Substitutions in an antibody Fv against a bacterial DUF4258 domain-containing protein

Target sequence: MIYVWELEDALRDCEIIENYPDDPRGASCLVLGFCGPKPIHAVCAIKADPEELLLITVYDPSERPDKWTENYRKRR

Starting Fv sequence: VH: EVQLVQSGAEVKKPGESLRISCKGSGYSFTYDYIEWVRQMPGKGLEWMGDIYLRNSGTTYSPSFQGHVTISADKSISTAYLQWSSLKASDTAMYYCARLSVMTGRVFDYWGQGTLVTVSS VL: DIVMTQTPLSLPVTPGEPASISCKSSQSLYDEVVDDNLVTWYLQKPGQSPQLLIYWASKRASGVPDRFSGSGSGTDFTLKISRVEAEDVGVYYCQNALISPLTFGQGTKLEIK

Backbone model:
Amino acid sequence: MIYVWELEDALRDCEIIENYPDDPRGASCLVLGFCGPKPIHAVCAIKADPEELLLITVYDPSERPDKWTENYRKRR
Amino acid sequence: EVQLVQSGAEVKKPGESLRISCKGSGYSFTYDYIEWVRQMPGKGLEWMGDIYLRNSGTTYSPSFQGHVTISADKSISTAYLQWSSLKASDTAMYYCARLSVMTGRVFDYWGQGTLVTVSS
Amino acid sequence: DIVMTQTPLSLPVTPGEPASISCKSSQSLYDEVVDDNLVTWYLQKPGQSPQLLIYWASKRASGVPDRFSGSGSGTDFTLKISRVEAEDVGVYYCQNALISPLTFGQGTKLEIK
Repeated sequence: MIYVWELEDALRDCEIIENYPDDPRGASCLVLGFCGPKPIHAVCAIKADPEELLLITVYDPSERPDKWTENYRKRR
Repeated sequence: EVQLVQSGAEVKKPGESLRISCKGSGYSFTYDYIEWVRQMPGKGLEWMGDIYLRNSGTTYSPSFQGHVTISADKSISTAYLQWSSLKASDTAMYYCARLSVMTGRVFDYWGQGTLVTVSS
Repeated sequence: DIVMTQTPLSLPVTPGEPASISCKSSQSLYDEVVDDNLVTWYLQKPGQSPQLLIYWASKRASGVPDRFSGSGSGTDFTLKISRVEAEDVGVYYCQNALISPLTFGQGTKLEIK
């Protein structure tokens, strides 16, 4: 369960960890941020107007430790 | 707790305009989409389109592009579905649903439906 | 547009027996970002709004009994009910959750015979 305030906290100082420029749903990226110790991944659309953050999917990568390394930046 | 409450049933004549509403409550809808789904009498579900409440950006099914207008007032967590000129073939149940980016991009909460009847 | 094709369209079952519903998509529903298939199943009971059953092909929504299970990958997906109960009557829909338009299958009407 991720609350809006947790997401917004994580997005204040997040980093892009993957890019998908050829995504058929539109160009997108995966960002990593933290709310305290809680890691949050957000899939964001890249728009011609970058001031408009369009969220596609948000999840906690620590819930899938078989998929992500301990620092949540790399796929296993 | 999370609820989507739709406006009441409508009985209309061909050519009339109509706007129906879907109001969300019980949680922040800041990053949610409101989806519109048509179900004609005795038929299946048809995705019509959606709106991203944060920026009012819309996406329409090609089958409904130009036939309906989806809009929102994010200050009251409300989405709208609108026709400028109703046809008898618009007779259907219309559902709204929440698509949450935080819950796996599923329609996890549905409104109760708005029955629209268009007859001469 | 991704076409979602369900079979059968009508499914009469005896209470206590298993049921299986097939959903085939015209294109792969695999999402490489989340490493999963974005297929959702809903049940619409008579006179009710649809309700979420299964998401990402195989994950049960909160409160859904474990007699419901989903499986599949790519373009072929299946919903199974291990032992049908009277409360399971209604129309089951699969949905493309990968890319707009977020199309539904035609629906499978499950009835007690």

All structures and binding outcomes here are computed predictions, not laboratory measurements.

1. H:Arg105→Asp replaces an arginine that hydrogen-bonds to the backbone of target Ile56 and rests against Ile56 and Thr57. (H: and L: mark the binder's heavy and light chains, each numbered sequentially; target residues have no prefix.) Is this variant predicted to bind worse than the starting design?

Prediction: Yes, far worse, and it cannot be placed reliably on the target. Short, acidic aspartate probably cannot replace arginine's reach or hydrogen-bond donation. The starting sequence remains the working design.

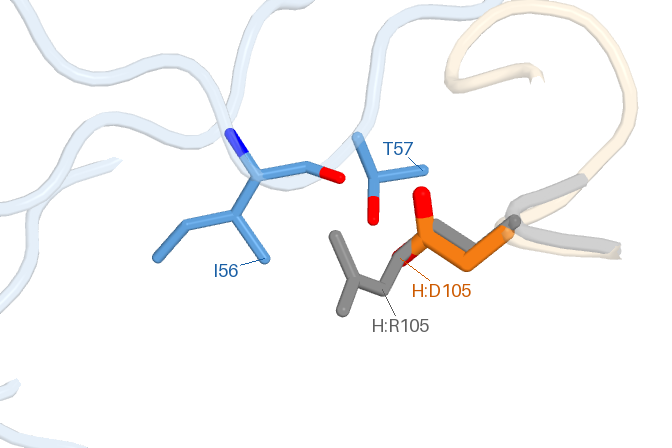
H:Arg105→Asp laid onto the earlier design's pose near Ile56 and Thr57, with the old side chain gray, the new one orange and target residues blue. Each close-up shows one of several predicted models, with close polar atoms joined by dashes; the text goes by what most predictions agree on, which may be fewer bonds.

2. In CDR-H1, H:Ser28 grazes Val4; in CDR-L1, L:Asp31 forms a salt bridge with Arg25. Determine whether modelled binding rises after H:Ser28→Leu + L:Asp31→Ala.

Prediction: No, it falls sharply, and the pair is dropped. Neither new residue holds a contact, and H:Tyr33 loses its hydrogen bond to the Leu55 backbone. The missing salt bridge is a plausible cause, though neither substitution is isolated.

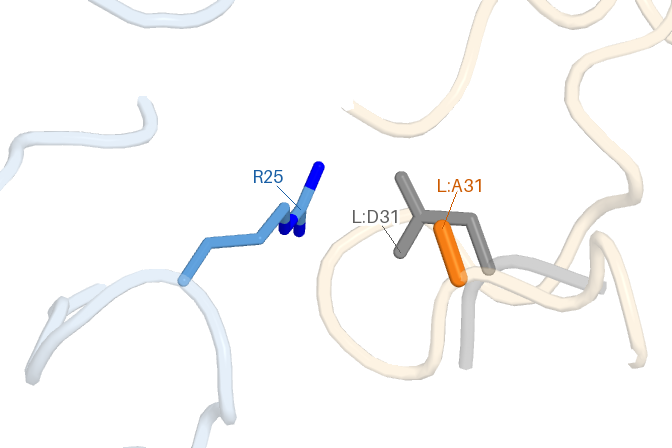
L:Asp31→Ala beside Arg25.

3. L:Leu98 in CDR-L3 lies against Arg25. Does L:Leu98→Tyr make a better or a worse predicted binder?

Prediction: A better one, which becomes the working design. Tyrosine covers Pro24 as well as Arg25, probably because a flat ring suits both proline and arginine surfaces. Elsewhere, H:Met102 reaches Ile2, and L:Val34 takes over from H:Arg105 against Thr57.

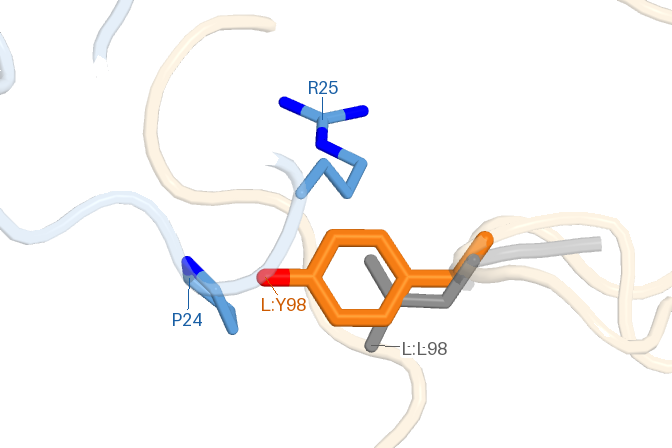
L:Leu98→Tyr with Pro24 and Arg25.

4. H:Tyr31 nestles among Val4, Leu7, Glu8, Leu53 and Leu55 and hydrogen-bonds to Glu8, while L:Asp31 pairs with Arg25. What would you anticipate from H:Tyr31→Phe + L:Asp31→Asn?

Prediction: A large decline, so neither is kept. Phenylalanine retains most of the packing but loses Leu53 and the Glu8 hydrogen bond, and neutral asparagine only brushes Arg25. Preserving shape without the polar interactions seems insufficient, though either loss could dominate.

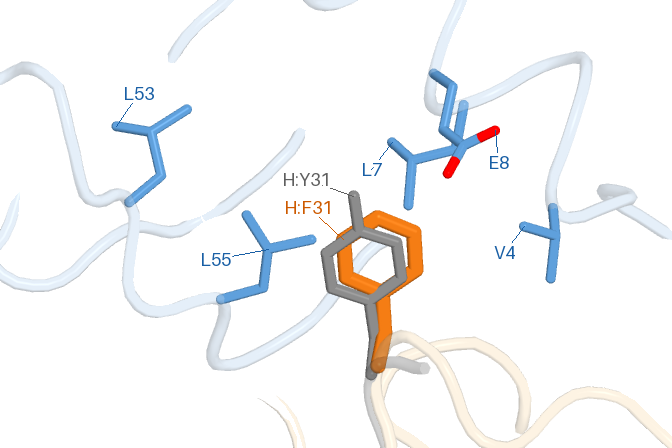
H:Tyr31→Phe among Val4, Leu7, Glu8, Leu53 and Leu55.

5. H:Arg54 in CDR-H2 leans on Leu53, and L:Asp31 bridges to Arg25. True or false: H:Arg54→Tyr + L:Asp31→Ala strengthens computed binding.

Prediction: False; it weakens, and the working design stands. Neither replacement engages the target consistently, and CDR-L1 loses contacts with Tyr20, Leu30 and Thr57. Every variant lacking L:Asp31 has declined, which suggests its charge matters, although each carries another substitution.

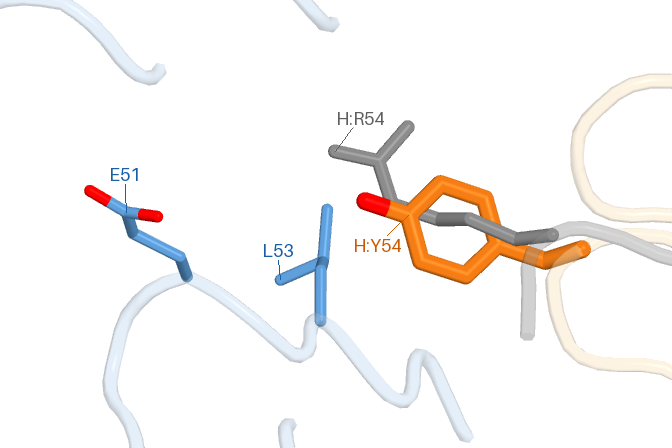
H:Arg54→Tyr near Glu51 and Leu53.

6. H:Tyr52 sits against Leu54 and hydrogen-bonds to the backbone of Leu53 and Leu55. Is the H:Tyr52→Arg variant expected to bind worse than the working design?

Prediction: No, they are comparable, and tyrosine stays. Arginine loses those hydrogen bonds but still meets Leu54, perhaps through its aliphatic stem. The bonds appear dispensable here.

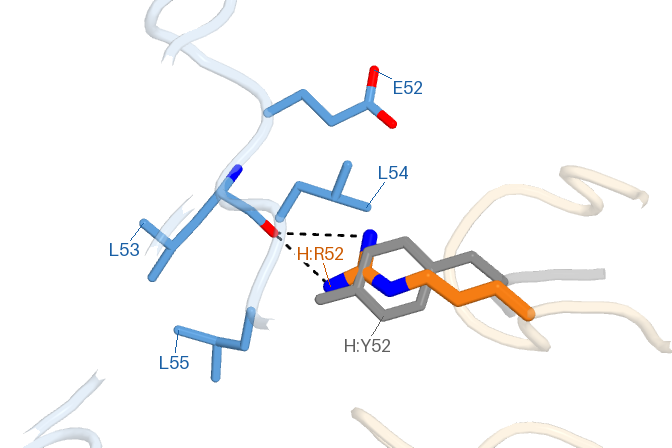
H:Tyr52→Arg alongside Glu52, Leu53, Leu54 and Leu55.

7. H:Met102 in CDR-H3 occupies a nonpolar patch formed by Ile2, Val4, Leu7 and Val58. Determine whether modelled binding rises after H:Met102→Leu.

Prediction: No, it stays flat, so methionine remains. Leucine gives up Ile2 but keeps the rest, suggesting that the patch accepts either hydrophobic side chain.

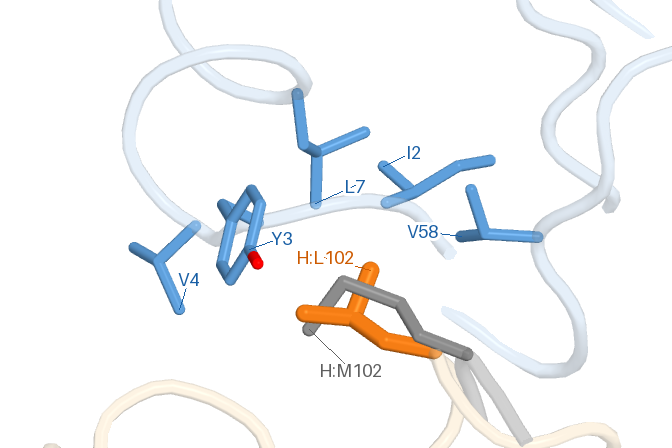
H:Met102→Leu with Ile2, Tyr3, Val4, Leu7 and Val58.

8. H:Arg105 touches Ile56 and bonds to its backbone, while lying near the like-charged Arg25. L:Val34 contacts Thr57 and Tyr59, and its backbone bonds to Arg64. Would H:Arg105→Leu + L:Val34→Asp give a better or a worse predicted binder?

Prediction: A much worse one, which is set aside. Leucine meets Ile56 and Thr57 but cannot supply the hydrogen bond. Aspartate gains a salt bridge to Arg25, a hydrogen bond to Thr57 and a backbone bond to Lys67, but leaves Tyr59 and Arg64. The new polar contacts apparently cannot offset the combined losses.

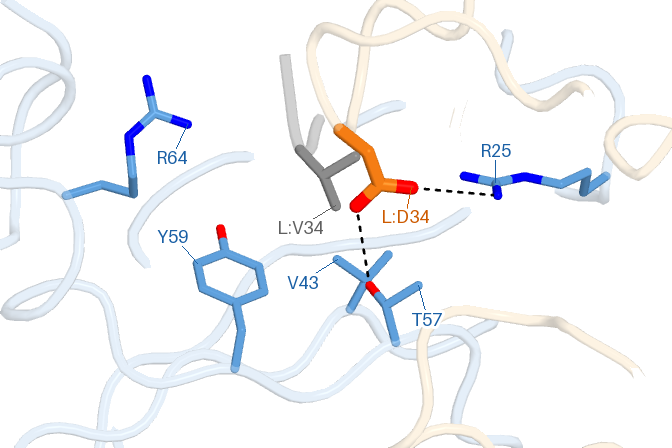
L:Val34→Asp amid Arg25, Val43, Thr57, Tyr59 and Arg64.

9. H:Tyr31 spans the helical residues Val4, Leu7 and Glu8 and the strand residues Leu53 and Leu55, while L:Tyr98 covers Pro24 and Arg25. What outcome would you expect from H:Tyr31→Ser + L:Tyr98→Phe?

Prediction: A decline, leaving the working design unchanged. Phenylalanine preserves the contacts of L:Tyr98, whereas little serine makes no lasting contact. Removing the H:Tyr31 side chain is thus the likelier cause, though it is not tested alone.

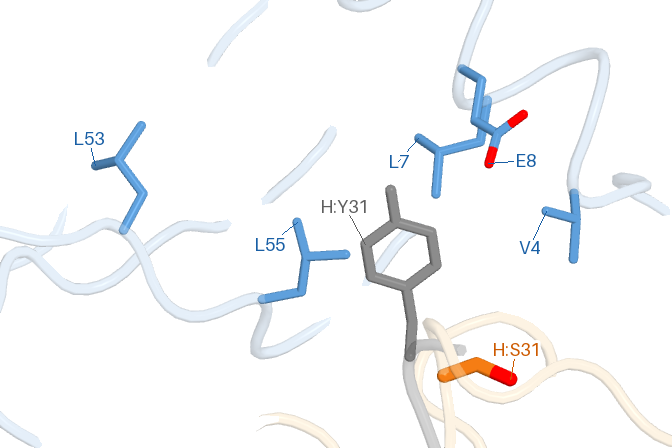
H:Tyr31→Ser facing Val4, Leu7, Glu8, Leu53 and Leu55.

10. H:Arg54 touches Leu53, and L:Tyr98 rests on Pro24 and Arg25. True or false: H:Arg54→Tyr + L:Tyr98→Arg strengthens computed binding.

Prediction: False; it gets weaker, and both are discarded. The new tyrosine only skims Glu51 and Leu53, and the new arginine scarcely meets Arg25. Replacing a ring with a positive charge beside Arg25 may hurt, but H:Arg54→Tyr also features in the decline at step 5.

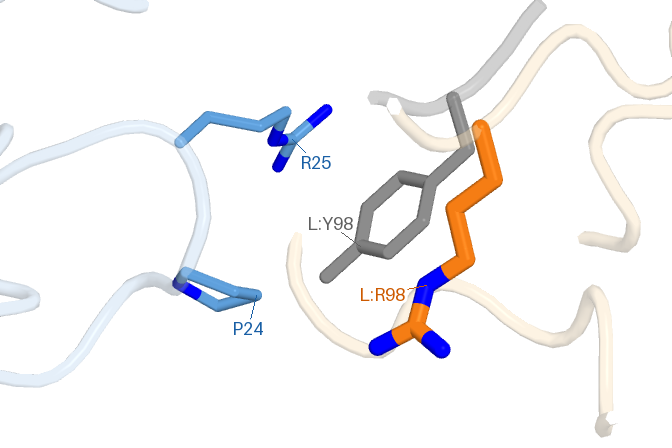
L:Tyr98→Arg next to Pro24 and Arg25.

11. H:Ser100 in CDR-H3 has no persistent contact with the target. Is H:Ser100→Asn predicted to bind worse than the working design?

Prediction: No, about the same, and serine is retained. Asparagine also stays clear of the target, which probably explains the indifference.

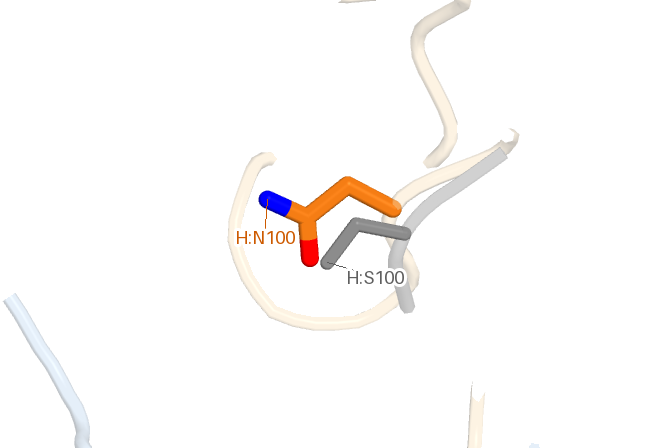
H:Ser100→Asn, with no target residue close enough to be drawn.

12. L:Val33 sits against Tyr20, Leu30 and Val43, with its backbone bonded to Arg75, and L:Asp36 forms a salt bridge with Arg64. Determine whether modelled binding rises after L:Val33→Ile + L:Asp36→Glu.

Prediction: Yes, it rises, and both join the working design. Isoleucine keeps the same partners, while glutamate keeps the salt bridge and now also lies along Arg64. L:Asp35 loses a backbone bond to that arginine. Slightly larger side chains of the same chemistry may fit more snugly, but the credit cannot be divided.

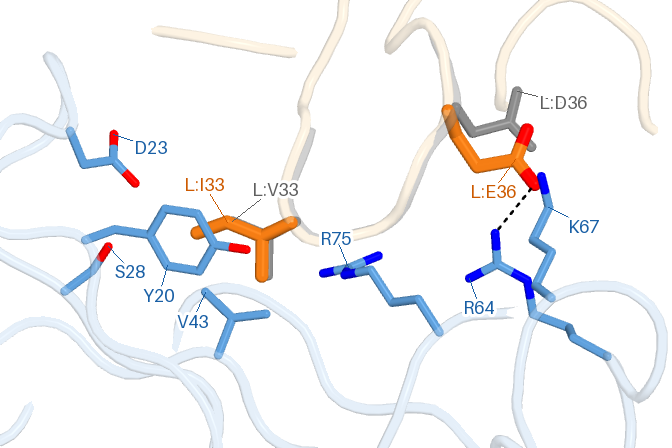
L:Val33→Ile + L:Asp36→Glu with Tyr20, Asp23, Ser28, Val43, Arg64, Lys67 and Arg75.

13. L:Val34 lies against Thr57 and Tyr59 and bonds through its backbone to Arg64. Does L:Val34→Pro make a better or a worse predicted binder?

Prediction: A far worse one, so valine stays. Proline only grazes Tyr59 and Arg64, and the backbone bond disappears. Its neighbours lose contacts with Tyr20 and Leu30, and L:Asp35 switches its salt bridge from Lys67 to Arg64. The rigid ring probably reshapes CDR-L1.

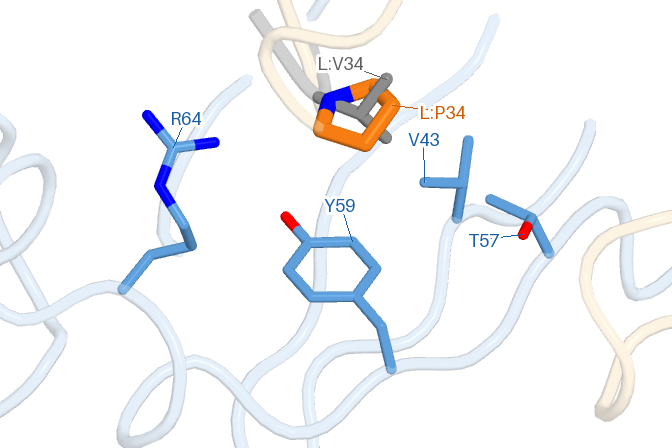
L:Val34→Pro near Val43, Thr57, Tyr59 and Arg64.

14. L:Glu32 touches Tyr20, and L:Val34 engages Thr57, Tyr59 and Arg64. What would you anticipate from L:Glu32→Pro + L:Val34→Pro?

Prediction: A decline, and the pair is not adopted. L:Pro32 makes a backbone bond to Arg75, while L:Pro34 holds only Tyr59. The drop is smaller than with L:Pro34 alone, perhaps because H:Tyr31 and H:Tyr52 regain contacts along the Leu53–Leu55 strand.

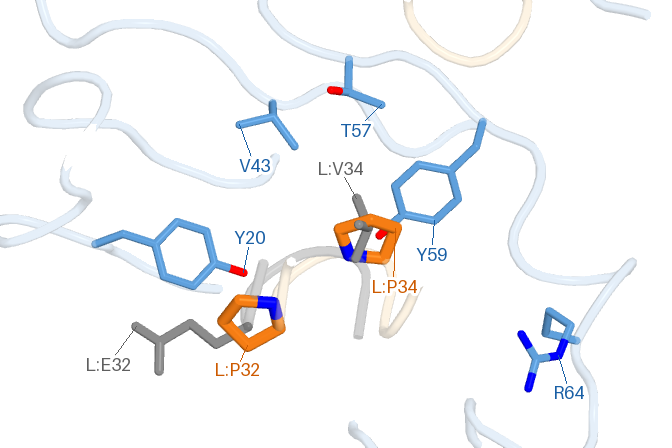
L:Glu32→Pro + L:Val34→Pro with Tyr20, Val43, Thr57, Tyr59 and Arg64.

15. H:Met102 now contacts Ile2, Leu7 and Val58, and L:Glu32 rests on Tyr20. True or false: H:Met102→Leu + L:Glu32→Pro strengthens computed binding.

Prediction: False; it is essentially unchanged, as is the working design. Leucine covers the same patch plus Val4, proline just brushes Tyr20 and Arg75, and L:Ile99 leaves Arg25. Since leucine alone is neutral in step 7, proline seems tolerated at L:32.

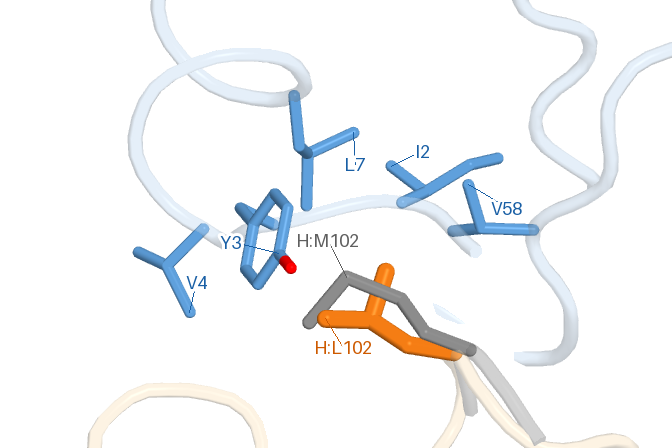
H:Met102→Leu beside Ile2, Tyr3, Val4, Leu7 and Val58.

16. H:Gly57 in CDR-H2 makes no regular target contact, and L:Glu32 lies against Tyr20. Is the H:Gly57→Ser + L:Glu32→Pro variant expected to bind worse than the working design?

Prediction: No, it is better, and both are carried forward. Serine hydrogen-bonds to Glu52, proline only skims Arg75, and L:Ile99 again leaves Arg25. Step 15 points to the serine hydroxyl as the likelier source of the gain, though it is never tested alone.

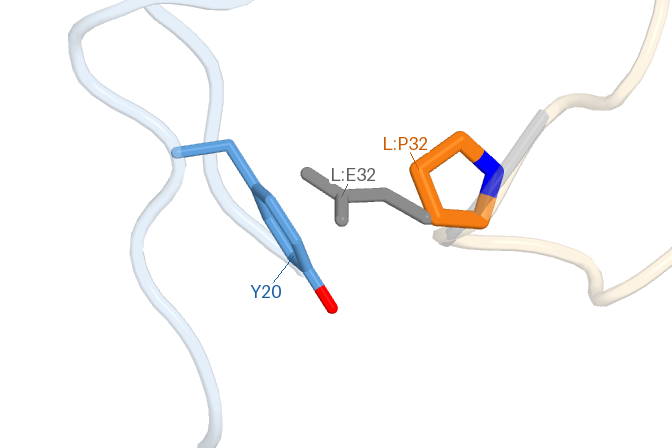
L:Glu32→Pro near Tyr20.

The best design overall carries H:Gly57→Ser + L:Glu32→Pro + L:Val33→Ile + L:Asp36→Glu + L:Leu98→Tyr. It is predicted to bind far better than the start, with a confidently modelled interface.

Final Fv sequence: VH: EVQLVQSGAEVKKPGESLRISCKGSGYSFTYDYIEWVRQMPGKGLEWMGDIYLRNSSTTYSPSFQGHVTISADKSISTAYLQWSSLKASDTAMYYCARLSVMTGRVFDYWGQGTLVTVSS VL: DIVMTQTPLSLPVTPGEPASISCKSSQSLYDPIVDENLVTWYLQKPGQSPQLLIYWASKRASGVPDRFSGSGSGTDFTLKISRVEAEDVGVYYCQNAYISPLTFGQGTKLEIK

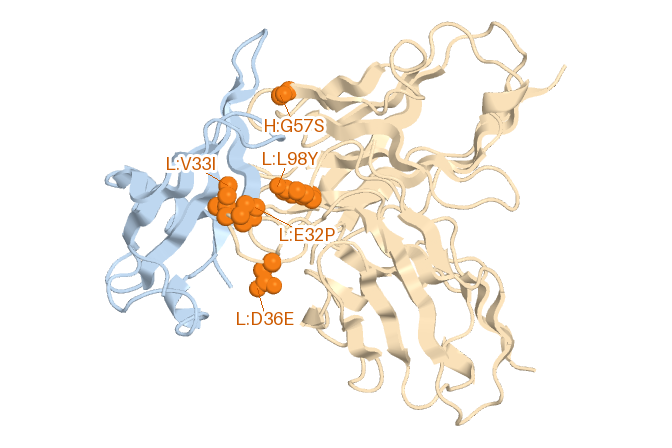
The whole final complex, with the target pale blue, the binder pale orange and side chains that differ from the start as orange spheres.

For the heavy chain, the predictions favor nonpolar packing combined with hydrogen bonds. That means tyrosine at H:31 against Val4, Leu7, Glu8 and Leu55, methionine or leucine at H:102, and arginine at H:105 reaching the Ile56 backbone. A small hydroxyl at H:57 appears to suit Glu52. H:Tyr33 and H:Val101 bond to the backbone of Leu55 and Val58 respectively, but are never varied.

For the light chain, the predictions favor acidic side chains at L:31, L:35 and L:36, facing Arg25, Lys67 and Arg64 in that order, although L:35 is untested. They also favor branched hydrophobic residues at L:33 and L:34, and an aromatic ring at L:98 over Arg25.

The clearest things to avoid are aspartate at H:105 and proline at L:34. Paired substitutions also caution against neutralizing L:Asp31, stripping the hydroxyl or ring from H:Tyr31, and introducing tyrosine at H:54, leucine at H:105, aspartate at L:34 or arginine at L:98.